Q: The target is HutX, a cytosolic heme carrier protein from Pasteurellaceae, and the binder is a nanobody.

Target: MHTLKQQIADYIAQNPLSITLEMAEHFQQPEGNILCALPEEFVRIFSAERAVEIMTEISEWGTFTTIIEKEGSIFEIKDRFPTGMVGRGYYNLNMKDNEGTLHGHLKLSNLAQIAFVSLPFRGKESYNIAFIANNGQTIFKVYLGRDEQRQLFPHQVEKFKQFI

Starting nanobody: QVQLQESGGGLVQAGGSLRLSCTTSGFTSGIWALSWFRQAPGEEREFVGAIKTKIGITYYADSVKGRFTISRDNAKNTFYLQMNSLKTEDTAVYYCAALVLNRKEESSDLYWGQGTQVTVSS

Folding the sequences together gives this model.
């Protein structure tokens, strides 16, 4: 009997162009369970206790692509990650006046883990920070941004790699 | 500079054999898995087989199981695809691809070679 982690490693070797959402469908697992079971070479897992620290940090890294997937529908926000304030058990995104930036309330008690993922996306170098709910679903992912030539921003990649 | 170079392609009659090579250079952190893909004209690239380099476990597409074998020579930084009992359906450009990761550098990427043509005549 193979663990999910072993099964995912075998799958990646046979499907190096796959993405974690496709793995979730293949294994019939919430995407967050896939992320947490990636080989350690592809992922670093952080405690939800560090969520406010992480969100505060990345709000200063510049432009990201934030992905929210719900029931197969995908929403993309290409903008900096907003600042926020803790209140009433939420991290309240973009409480200040702002133009076109994501606004909302992230329920902190529903957050289980945060994953820093270093897995190519369709064969291209890619990095994301995934916020995983208690039920194993991904609440949202923050992909490192790209310039007009579709190249990753070096300063974001450096900060991603240095975060400990 | 990271590079993958395929060689060994050519023309062969059905039932024959060929051995492709994939020579790797510039990989400081090592290769996590090496894959072979092929692409026939007008088709998408299709998985042929792979090897997880640390433990040597191999995987093959159903269409090539029992006919193709992946091996490596660490001293030459070279991976091989031995193709036996070739069929006309095996005609394609063959590519090697390396999934590279460096835990210390927190980086991973998929690198591709330029491809080598294999033509199987009846």
């Amino acid at each position: 009997m193979h663990t999910l982690k072993q099964q995912i490693a075998d799958y990646i070797a046979q499907n190096p162009l796959s993405i974690t959402l496709e793995m979730a469908e293949h294994f019939q697992q919430p995407e967050g369970n896939i992320l947490c079971a990636l080989p350690e070479e592809f992922v670093r897992i952080f405690s939800a206790e560090r969520a406010v620290e992480i969100m505060t940090e990345i709000s200063e890294w510049g432009t990201f692509t934030t992905i929210i997937e719900k029931e197969g529908s995908i929403f993309e926000i290409k903008d900096r990650f907003p600042t926020g304030m803790v209140g009433r058990g939420y991290y309240n995104l973009n409480m200040k006046d702002n133009e076109g930036t994501l606004h909302g309330h992230l329920k902190l008690s529903n957050l289980a883990q945060i994953a820093f993922v270093s897995l190519p996306f369709r064969g291209k170098e890619s990095y994301n920070i995934a916020f995983i709910a208690n039920n194993g679903q991904t609440i949202f992912k923050v992909y490192l941004g790209r310039d007009e030539q579709r190249q990753l921003f070096p300063h974001q990649v450096e900060k991603f790699k240095q975060f400990i | 500079q990271v590079q993958l170079q395929e060689s060994g392609g050519g023309l062969v009659q059905a039932g024959g054999s060929l051995r492709l090579s994939c020579t790797t250079s510039g990989f400081t952190s090592g290769i996590w898995a090496l894959s072979w893909f092929r692409q026939a004209p007008g088709e998408e690239r299709e998985f042929v087989g792979a090897i997880k380099t640390k433990i040597g476990i191999t995987y093959y597409a159903d269409s090539v199981k029992g006919r193709f074998t992946i091996s490596r020579d660490n001293a030459k930084n070279t991976f091989y695809l031995q193709m036996n009992s070739l069929k006309t359906e095996d005609t394609a450009v063959y590519y090697c691809a390396a999934l590279v990761l460096n835990r210390k550098e927190e980086s991973s990427d998929l690198y591709w070679g330029q491809g080598t043509q294999v033509t199987v005549s009846s």

Numbering each chain sequentially, where do they meet?

A: The site spans helical HutX residues around A13, F42 and F160, strand residues R44 and S118, and loops bearing P16, P120 and E125. All structures and binding effects here are computed, not measured in a laboratory.

Q: Each trial alters the best nanobody so far, the parent sequence. What does E106F in CDR3 do?

A: Computed binding goes up sharply. The glutamate's salt bridge to target R44 and side-chain hydrogen bond to S118 disappear, but the backbone bond to S118 stays. Phenylalanine still touches target R44 and F160 and also reaches F42, V43, F116 and V117, suggesting that this largely hydrophobic patch prefers a ring to a charge. E106F joins the parent sequence.

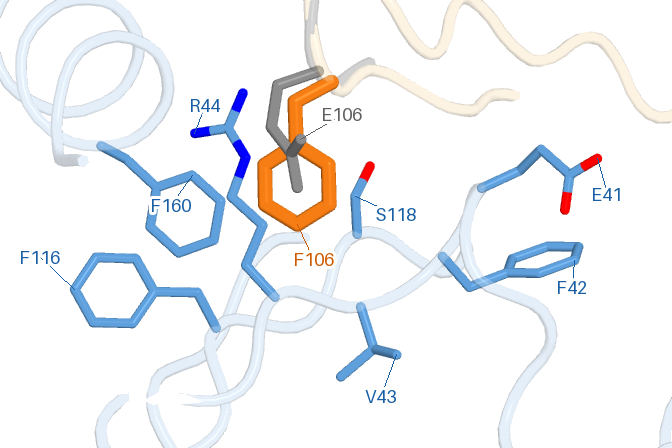
E106F, with the old side chain in gray, the new in orange and target residues including F42, R44 and F160 in blue. In every panel, a dashed line is a polar contact in that particular model; some don't hold up in repeat predictions, and the text doesn't count them.

Q: What about S108A, also in CDR3?

A: Predicted affinity decreases. Serine hydrogen-bonds to target S118 and L119, whereas alanine, lacking a hydroxyl, only grazes them. Those lost bonds probably explain the drop, and the change is set aside.

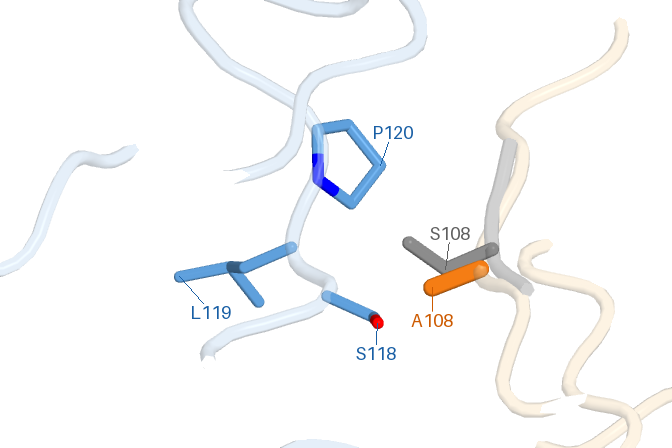
S108A beside target S118, L119 and P120.

Q: And L110F, further along that loop?

A: It scores below the parent sequence, so leucine stays. The ring keeps leucine's contacts with target P16, L17 and G123 and adds P120. However, binder F106 loses target V117, and binder S108 loses its bond to L119, so the extra bulk may displace the loop.

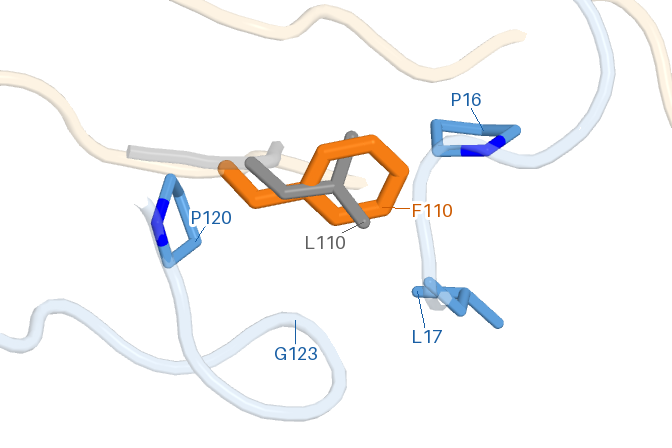
L110F among target P16, L17, P120 and G123.

Q: How does A50V in CDR2 fare together with L110Q?

A: The pair is much less likely to bind, by the model, and is dropped. No reliable bound arrangement emerges. Polar glutamine may suit target P16 and L17 poorly, or valine may crowd target A13, which alanine only brushes. This trial cannot separate the two.

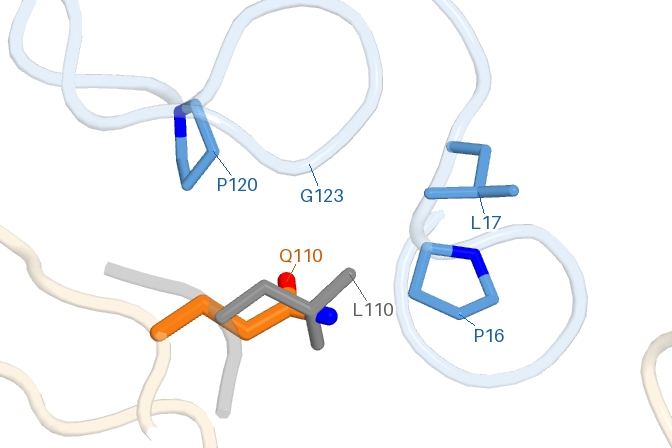
L110Q with target P16, L17, P120 and G123.

Q: What happens with K104W in CDR3?

A: Computed binding goes down steeply, so lysine remains. It has no consistent partner on the target, and the tryptophan variant cannot be placed with confidence, so contacts do not explain the result.

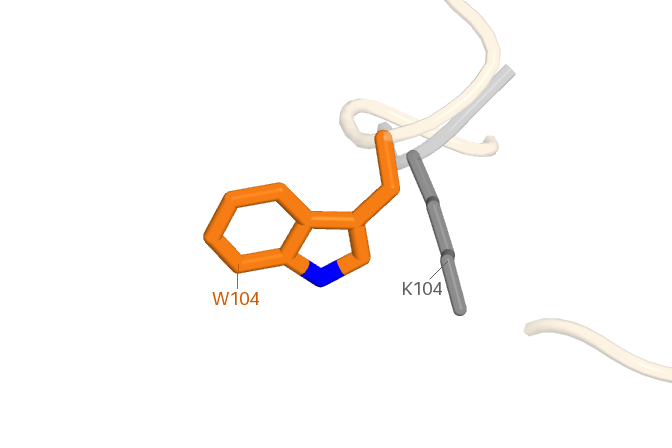
K104W, with no target residue near enough to show.

Q: And D109P, in the same loop?

A: It is predicted to bind far worse and is discarded. Aspartate lies against target E125 and hydrogen-bonds to its backbone, despite their like charges. Proline makes no lasting contact, and binder L110 loses target L17. Proline's constrained backbone may distort this stretch.

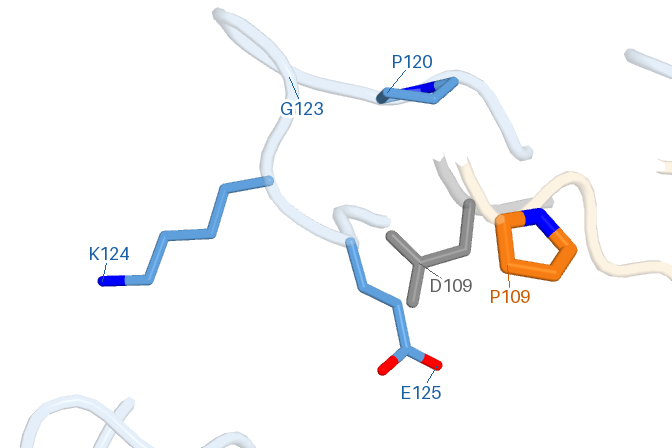
D109P near target P120, G123, K124 and E125.

Q: What if S108A is combined with D109R?

A: Predicted affinity increases, and both changes enter the parent sequence. Arginine forms a salt bridge with target E125, replacing repulsion with attraction. Alanine now touches target F42 and keeps a backbone bond to S118. Since S108A alone is unfavorable, arginine probably supplies the gain, though it is not tested separately.

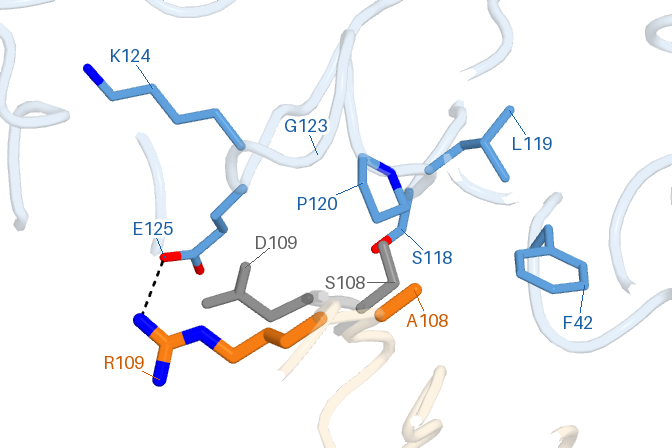
S108A and D109R with target residues including F42, S118 and E125.

Q: What comes of K52I in CDR2 plus F106L?

A: The design scores far below the parent sequence, and neither change is kept. Isoleucine touches target A9 and A13 but lacks lysine's salt bridge to D10. Leucine meets target R44 and K161, leaving the hydrophobic patch that the ring covers, and binder A108 loses its bond to S118. Either change could be responsible.

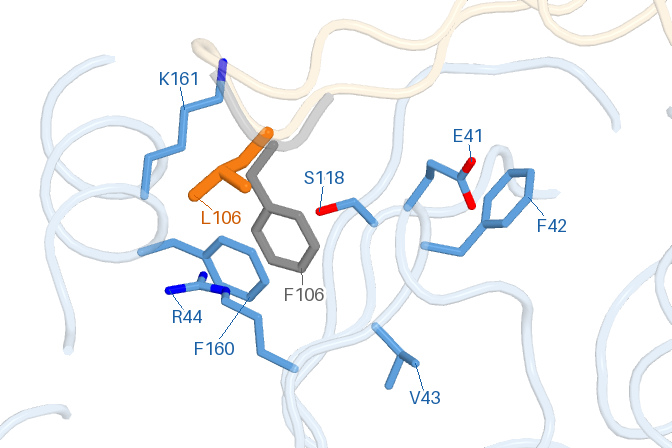
F106L near target F42, R44, F160 and K161.

Q: Does L99I in CDR3 make a difference?

A: Computed binding is about level, so leucine stays. Isoleucine retains target F42 while trading P120 for I12 and P16, apparently an even exchange of nonpolar contacts.

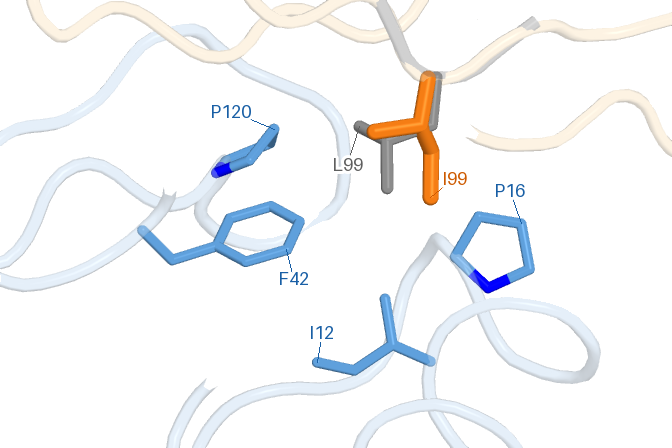
L99I among target I12, P16, F42 and P120.

Q: How about Y59L in CDR2 with F106Q?

A: Predicted affinity decreases greatly, and the pair is dropped. Leucine loses tyrosine's hydrogen bond to target D10 and its contact with Q14. Glutamine hydrogen-bonds to target R44 but abandons the hydrophobic patch, and binder A108 again loses its bond to S118. With both rings removed together, their shares of the loss are unclear.

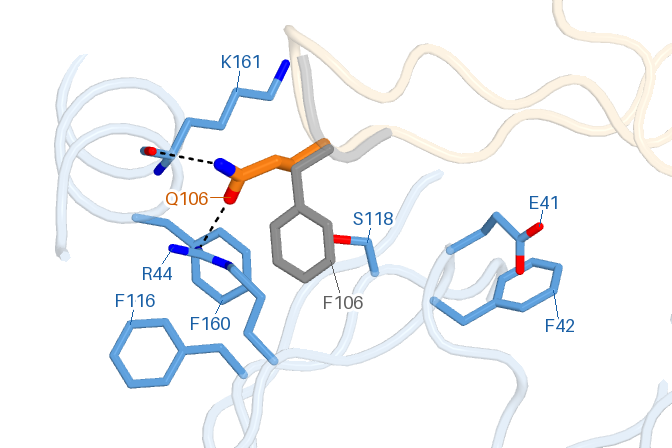
F106Q near target F42, R44, F116 and F160.

Q: What does S107T do in CDR3?

A: It scores about the same and is not adopted. Serine sits at the fringe of target S118, Y127 and K161. Threonine, a methyl group larger, rests against K161, but that contact seems to add little.

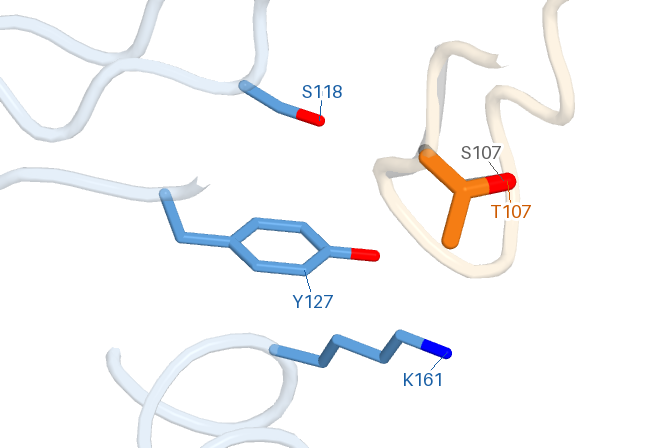
S107T beside target S118, Y127 and K161.

Q: And R109H?

A: Predicted affinity hardly moves, so arginine remains. Histidine still touches target E125, without the salt bridge. That suggests the earlier gain owes more to removing a negative charge while keeping contact than to the bridge itself.

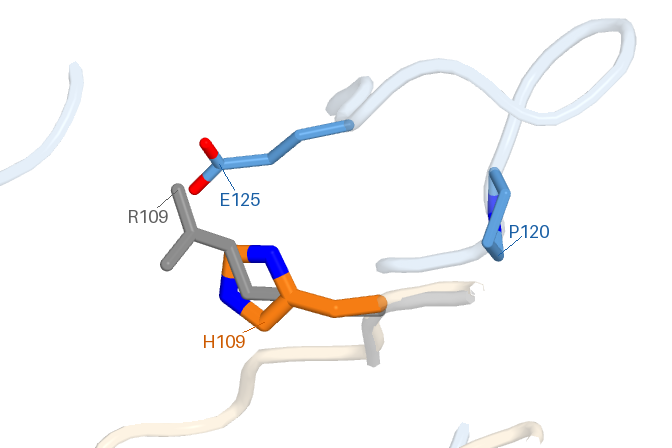
R109H beside target P120 and E125.

Q: What is the effect of Y59F?

A: The design is predicted to bind about equally well, and tyrosine stays. Removing the hydroxyl costs the hydrogen bond to target D10, but the ring still lies against D10 and Q14. That bond appears dispensable.

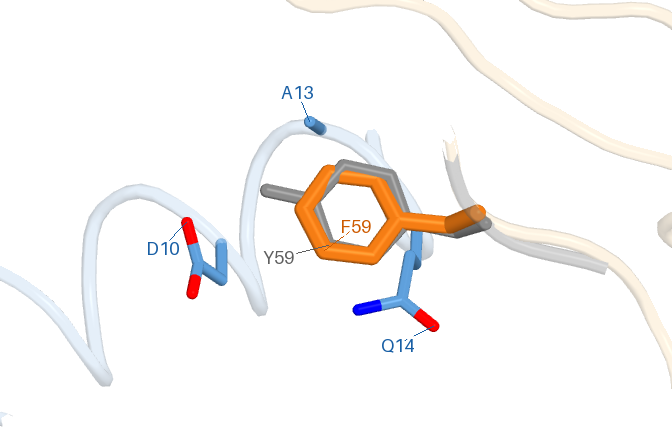
Y59F with target D10, A13 and Q14.

Q: How does F106L fare alongside R109E?

A: Computed binding goes down a long way, and neither is kept. Leucine again leaves the hydrophobic patch, while glutamate puts a negative charge back beside target E125. A new salt bridge from binder E105 to target K161 does not make up the difference. Both changes plausibly contribute.

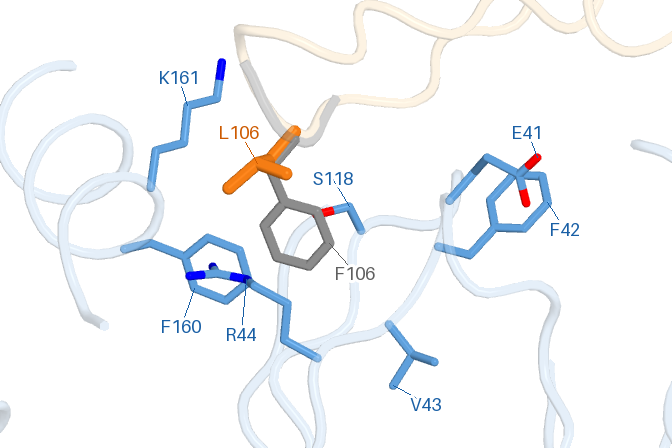
F106L with target residues including F42, R44, S118 and K161.

Q: And L101I in CDR3?

A: It is more likely to bind, by the model, and is carried forward. Both side chains touch target E41 and F42, so the differences lie elsewhere: binder W32 gains target P39 and E41, and binder R103 forms a salt bridge with E41. Isoleucine branches closer to the backbone, which may reposition its neighbors.

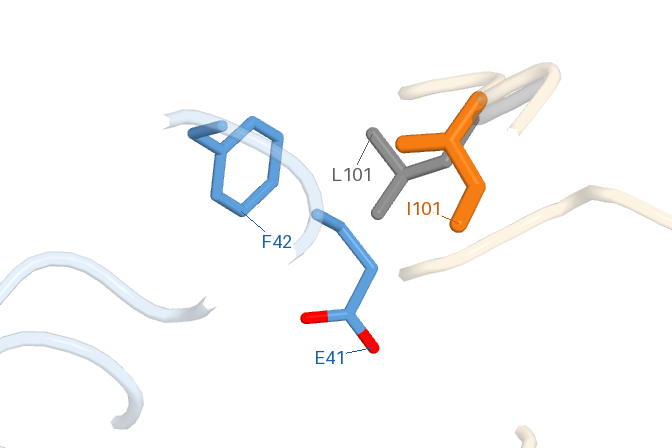
L101I beside target E41 and F42.

Q: Which design is best overall?

A: The one carrying L101I, E106F, S108A and D109R. It is predicted to bind far better than the start, with a confidently modelled interface.

Final nanobody: QVQLQESGGGLVQAGGSLRLSCTTSGFTSGIWALSWFRQAPGEEREFVGAIKTKIGITYYADSVKGRFTISRDNAKNTFYLQMNSLKTEDTAVYYCAALVINRKEFSARLYWGQGTQVTVSS

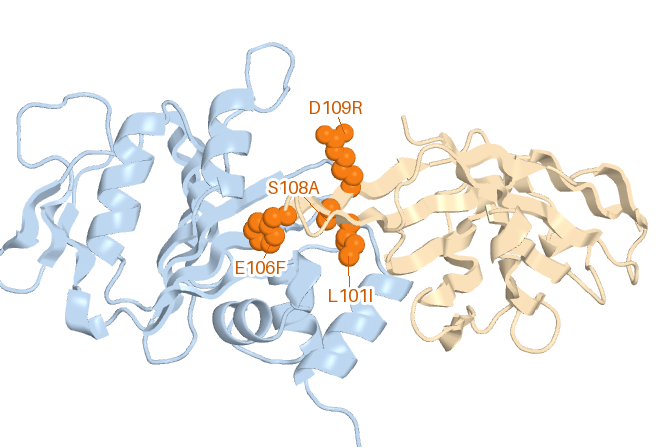
The final complex, with HutX in pale blue, the nanobody in pale orange and the changed side chains as orange spheres.

Q: So what does this target want from a binder?

A: Above all, the predictions favor phenylalanine at binder position 106, covering the patch around target F42, F116 and F160. They also favor arginine or histidine at 109 beside target E125, isoleucine at 101, leucine at 110 and either of those aliphatic residues at 99. Alanine at 108 is supported only in combination with a change at 109. Outside CDR3, binder W32, K52 and an aromatic ring at 59 meet the target helix around D10 and A13, though their individual importance is less certain.

The predictions argue against proline at binder position 109, and probably an acidic residue there too, as well as phenylalanine at 110 and tryptophan at 104. Replacing the ring at 106 with leucine or glutamine also looks costly, although that evidence comes from paired changes.